Target, the tRNA threonylcarbamoyladenosine biosynthesis protein TsaE from a Bacteroidota bacterium: MVFKVVDLEQSFPLMMDYLLSQDQQKNIYLLKGDLGSGKTTFVKEFVQYLGGEGVHVDSPTFSIVNTYDFTGKIIHHFDLYRLESLEEIEDIGFMEYIDSGNTCFIEWPEKIAEFLPIERVVHIGITVSLNECREYSFS

Starting minibinder: GLSSRTFRFFLRWGYRQSPEQSYRVGLILAEREGRPAAAAFFRELLERKEVFEDFEAFERAVEEREARR

The site was a largely helical surface of TsaE, where hydrophobic Leu86, Met95, Ile98, Ile112, Phe115 and Leu116 lay among acidic Glu87, Glu90, Asp99 and Glu114. The binder met it with its N-terminal loop and first two helices. Below, residues numbered 86 or higher belong to the target and all others to the binder. All structures and changes in binding were computed, not measured. Each design was built on and compared with the template, the best design up to that point.

## Design 1

Applied to the starting binder, Q21W and I28Y were predicted to be detrimental to binding. In the second helix, Gln21 had hydrogen-bonded to the target backbone at Phe115 and Leu116, and Ile28 had rested against Glu114 and Phe115. The new complex could not be modelled reliably. Either aromatic ring may have been too bulky, and neither swap was kept.

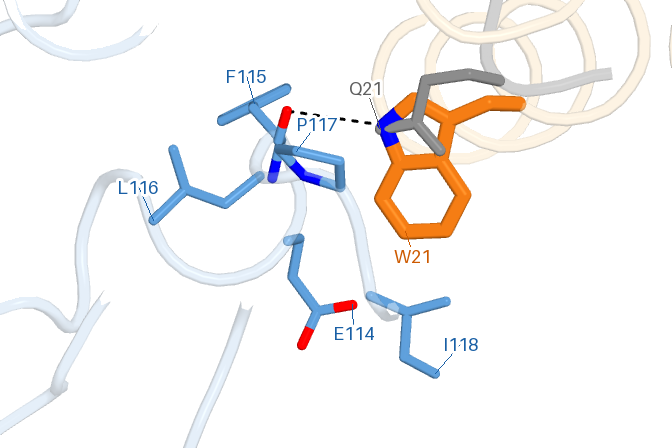
Q21W near target residues Glu114 to Ile118, with the old side chain in gray, the new one in orange and the target's residues in blue. Throughout, dashed lines are the polar contacts of just the one model drawn; the text counts only contacts that most of the models share.

## Design 2

With L2I and I28R, the binder was predicted to perform like the template. Ile2, in the loop, touched Leu86 as leucine had. Arg28 retained the contacts with Glu114 and Phe115 and added a salt bridge to Glu114, perhaps of little value because Arg32 already paired with that carboxylate. The template was unchanged.

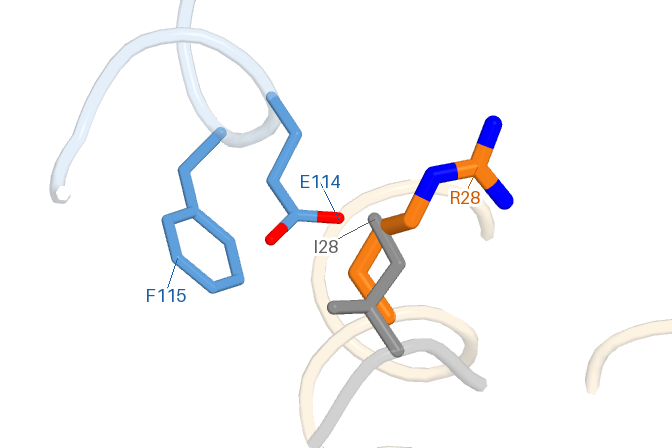
I28R with target residues Glu114 and Phe115.

## Design 3

When F10A was introduced, the predicted complex was much weaker. Phe10, in the first helix, had lain against Leu86, Met95 and Ile112. The alanine variant gave no dependable pose and was discarded; a methyl group probably left this hydrophobic patch unfilled.

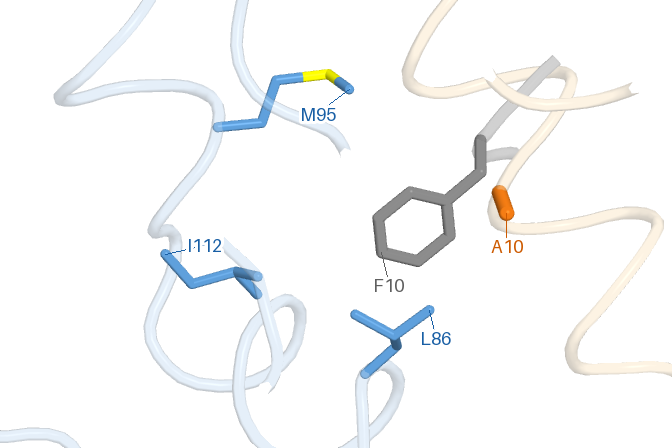
F10A with target residues Leu86, Met95 and Ile112.

## Design 4

Together, F10Y and V25I were predicted to benefit binding. Tyr10 preserved the ring's hydrophobic contacts and added a hydrogen bond to the backbone of Leu86. Ile25, one carbon larger than valine, still met Phe115, although Arg32 no longer did. The new hydroxyl or the fuller side chain could have been responsible. This design became the template.

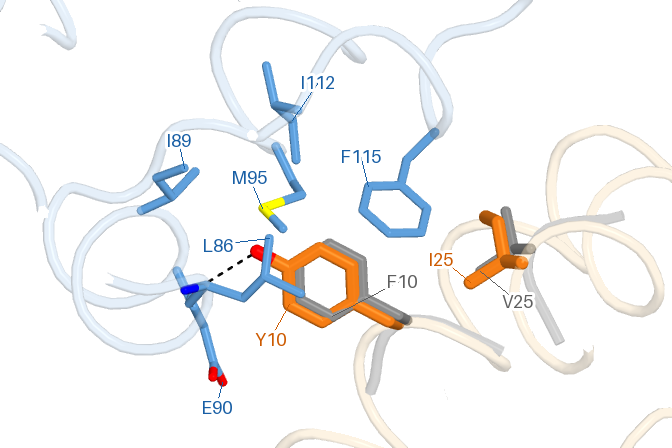
F10Y and V25I amid target residues including Leu86, Met95, Ile112 and Phe115.

## Design 5

The binder carrying F9V was predicted to outperform the template. Valine touched Glu90 and Met95, as phenylalanine had, while Trp13, one helical turn away, gained a contact with Phe94. Removing the ring may have let the first helix settle more closely. The swap was carried forward.

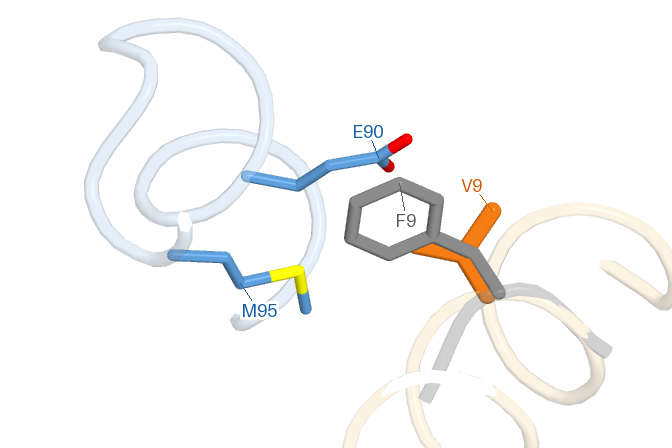
F9V with target residues Glu90 and Met95.

## Design 6

When R16M, I28T and R32E were introduced, the modelled complex was far weaker. Arg16 and Arg32 had formed salt bridges with Asp99 and Glu114, and Ile28 had covered part of Phe115. No reliable pose emerged, and the design was dropped. Removing both cations and placing an acid near Glu114 plausibly suited this acidic surface poorly, though the more polar Thr28 may also have contributed.

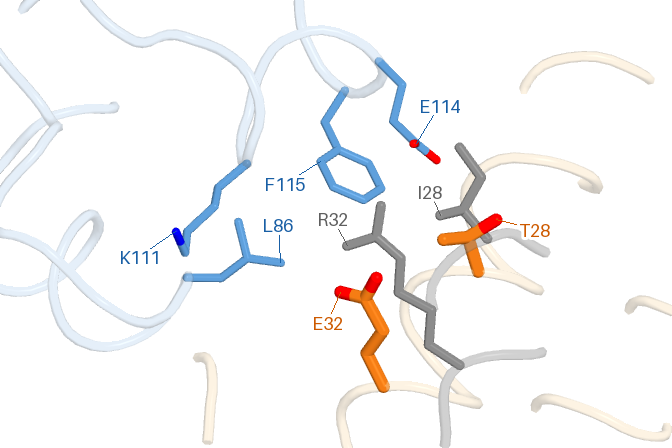
I28T and R32E near target residues Leu86, Lys111, Glu114 and Phe115.

## Design 7

Applied to the template, V9I, R24V and I25T were predicted to be strongly detrimental. Ile9 and Thr25 kept their predecessors' partners, and position 24 had no persistent contact before or after. Ser3 gained a backbone hydrogen bond to Glu87, but Trp13 lost Phe94 and Gln21 lost its bond to Leu116. Extra bulk at position 9 or a hydroxyl against Phe115 may have disturbed the fit. The template stood.

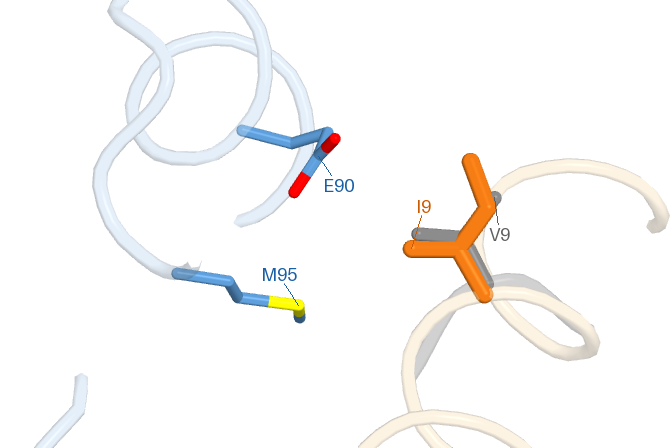
V9I with target residues Glu90 and Met95.

## Design 8

With L2M, T6L and Q21N, the binder was predicted to outperform the template. Met2 stayed on Leu86. In the first helix, Leu6 reached Leu86, Glu87 and Glu90, where threonine had touched only Glu87. The shorter Asn21 gave up glutamine's backbone hydrogen bonds and merely grazed Pro117 and Glu119, while Arg24 now bonded to the backbone of Leu116. Broader packing and this exchange of donors were both plausible causes, and all three swaps entered the template.

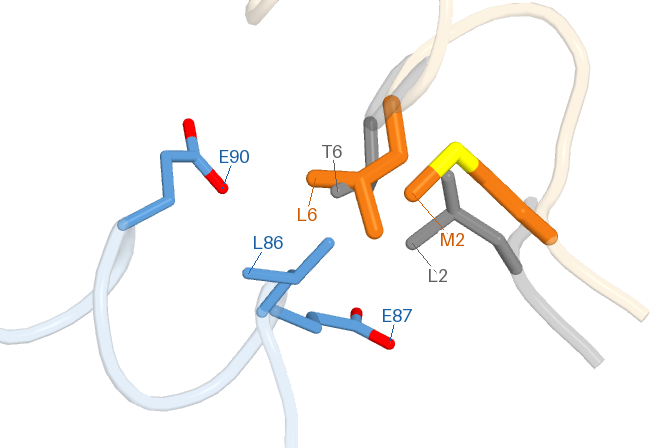
T6L and L2M with target residues Leu86, Glu87 and Glu90.

## Design 9

When Y10Q was introduced, the predicted complex was much weaker, and the swap was rejected. Tyr10 had combined packing with a bond to the Leu86 backbone, whereas the glutamine variant could not be placed with confidence. Glutamine can also donate hydrogen bonds, so this result, like F10A, suggested that the large hydrophobic ring mattered most.

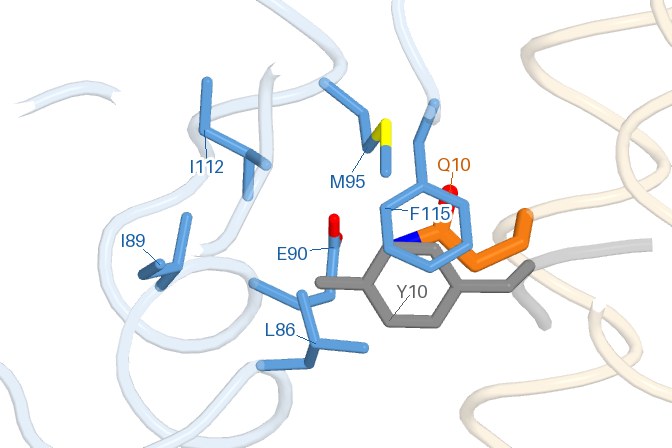
Y10Q amid target residues including Leu86, Met95 and Ile112.

## Design 10

Together, S4D and E53P were predicted to be neutral for binding. Position 4, at the start of the first helix, and position 53, in a loop, made no lasting target contact before or after. Neither swap was retained.

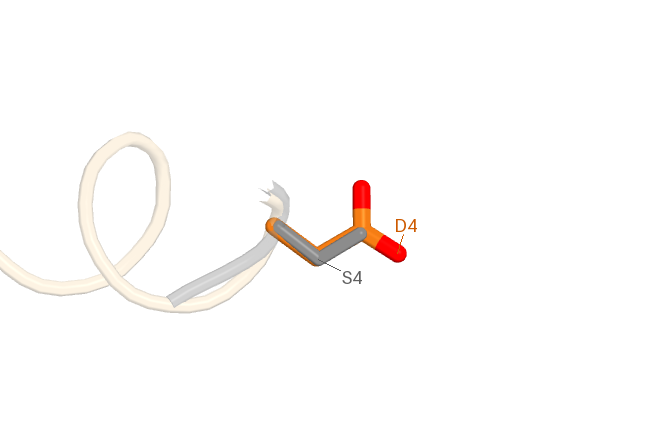
S4D, with no target residue close enough to be drawn.

## Design 11

The binder carrying R5K, R24T and L29M was predicted to fall far short of the template. Lys5 did not maintain arginine's salt bridge with Glu90. Thr24 only brushed Glu114, where arginine had bonded to the backbone of Glu114 and Leu116. Met29 added Leu86 to its Phe115 contact and Tyr10 gained Glu90, but Met2, Leu6 and Trp13 each lost a partner. The arginines' reach and multiple donors were probably missed. The design was set aside.

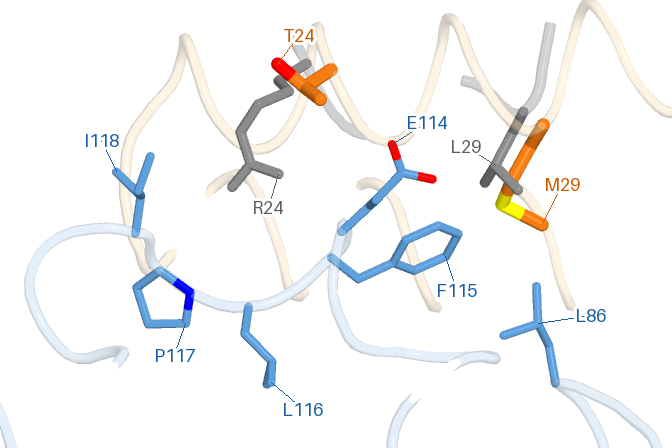
R24T and L29M near target residues Leu86 and Glu114 to Ile118.

## Design 12

When V9H and Q17F were introduced, the modelled complex was far weaker. His9 kept valine's partners and added a hydrogen bond to Glu90. Phe17, further along the first helix, touched Ile98 as well as glutamine's partner, Pro117. These contacts did not explain the loss, and the template was kept.

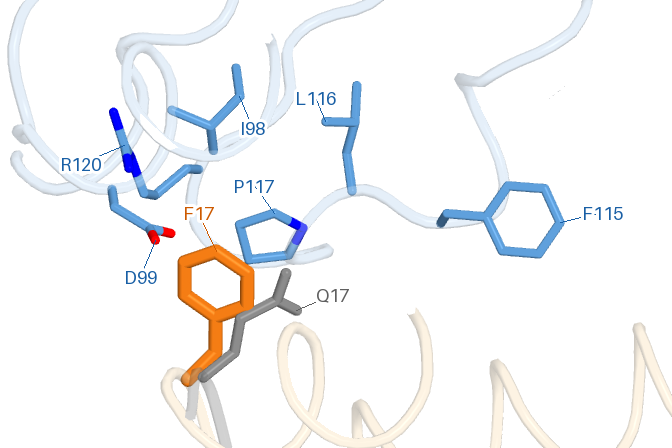
Q17F near target residues including Ile98 and Pro117.

## Design 13

Applied alone, S4D was predicted to be neutral for binding. Like serine, aspartate did not engage the target, so its charge was presumably too distant to matter. It was not adopted.

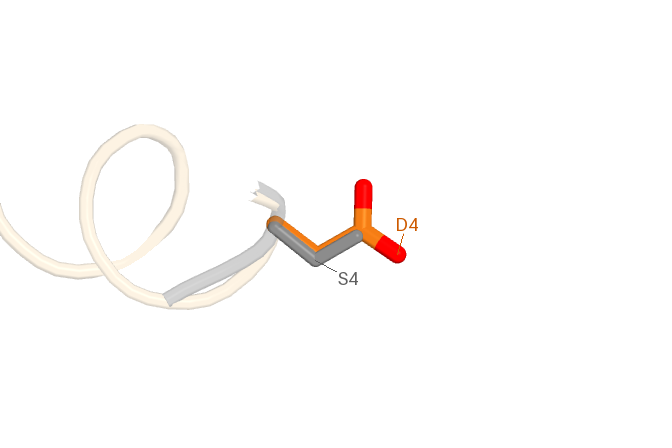
S4D, shown without target residues because none lay close enough.

## Design 14

With E53P alone, the binder was predicted to perform like the template, which stayed in place. Neither glutamate nor proline held a target contact, and stiffening this loop apparently left the interface undisturbed.

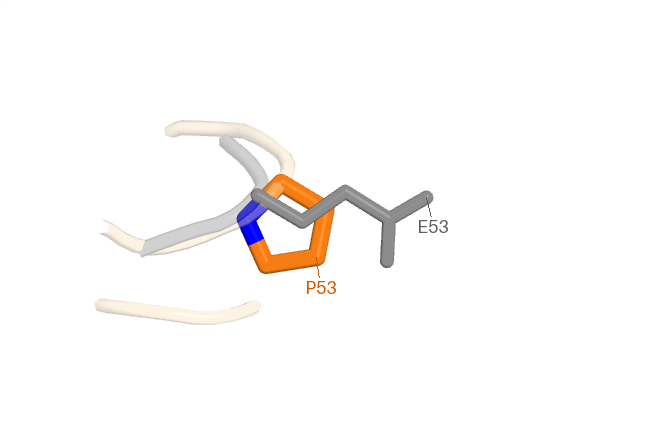
E53P, with no target residue near enough to appear.

## Design 15

When L6V, Q17L and I28L were introduced, the predicted complex was much weaker. Val6 held Leu86 and Glu87 but no longer reached Glu90, while Leu17 and Leu28 kept their predecessors' partners. Arg5 gained a salt bridge to Asp91 and Tyr10 a contact with Glu90, but Met2 lost Leu86 and Trp13 lost Phe94. The shorter residue at position 6 may have shifted the helix, though no swap was isolated. None was kept.

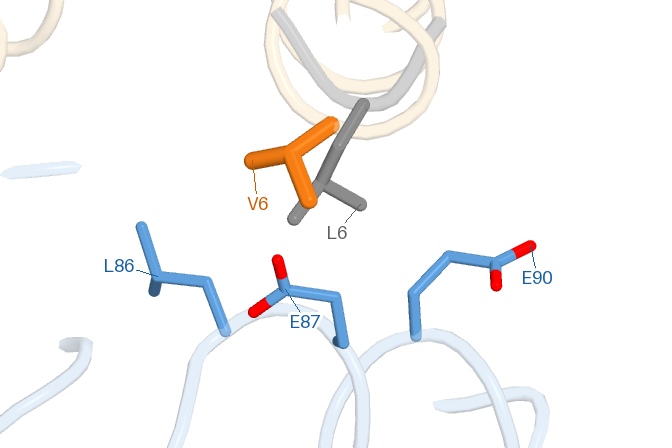
L6V with target residues Leu86, Glu87 and Glu90.

## Design 16

Applied to the template, L6S, Y10F and N21Q were predicted to be detrimental. Ser6 touched Glu87 and hydrogen-bonded to Glu90 but left Leu86, and Phe10 packed like tyrosine without its backbone bond. Gln21 recovered its bonds to Phe115 and Leu116 and Ser3 bonded to Glu87, while Arg24 lost both backbone bonds and Trp13 lost Phe94. The new polar contacts apparently did not compensate, and the template was retained.

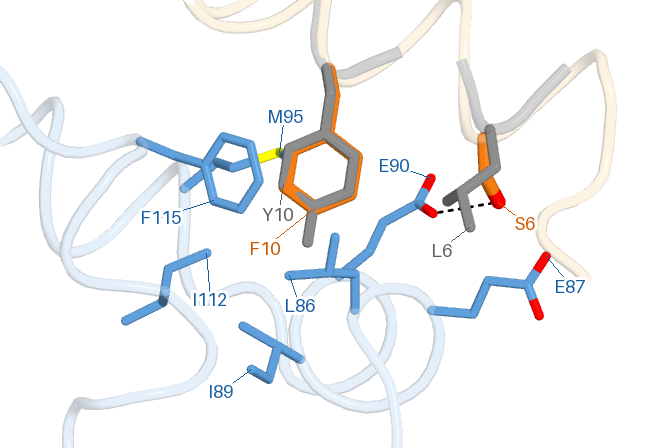
Y10F and L6S amid target residues including Leu86, Glu87, Glu90, Met95 and Ile112.

## The resulting binder and its site

Design 8 was the best overall, combining L2M, T6L, F9V, F10Y, Q21N and V25I. It was predicted to bind far better than the starting binder, and its interface was modelled with confidence.

Final sequence: GMSSRLFRVYLRWGYRQSPENSYRIGLILAEREGRPAAAAFFRELLERKEVFEDFEAFERAVEEREARR

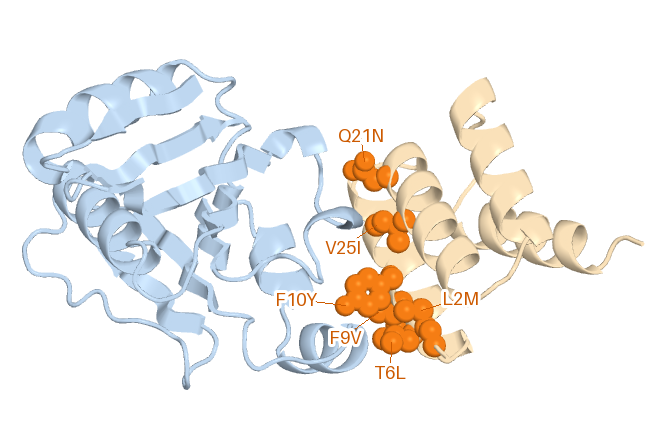
The whole final complex, with the target in pale blue, the binder in pale orange and the side chains that differ from the start as orange spheres.

The predictions favored a hydrophobic core edged by arginines. The clearest evidence, from single swaps, was for an aromatic ring at position 10 over Leu86, Met95 and Ile112, and for compact valine rather than phenylalanine at position 9. Tyrosine at 10, leucine at 6, methionine at 2 and asparagine at 21 were favored only in combination with other swaps. Trp13, never varied, spanned Phe94, Met95, Ile98 and Phe115 and bonded to Asp99, while aliphatic Ile25, Ile28 and Leu29 covered Phe115. Arg5, Arg16 and Arg32 paired with Glu90, Asp99 and Glu114, and Arg24 bound the target backbone.

The predictions disfavored alanine or glutamine at position 10. They also disfavored, on the less certain evidence of combined swaps, replacing those arginines, shortening Leu6, enlarging Val9, placing threonine against Phe115, or adding aromatic bulk at positions 17, 21 and 28. Swaps at positions 4 and 53 made little predicted difference, and an added contact did not in itself signal a better design.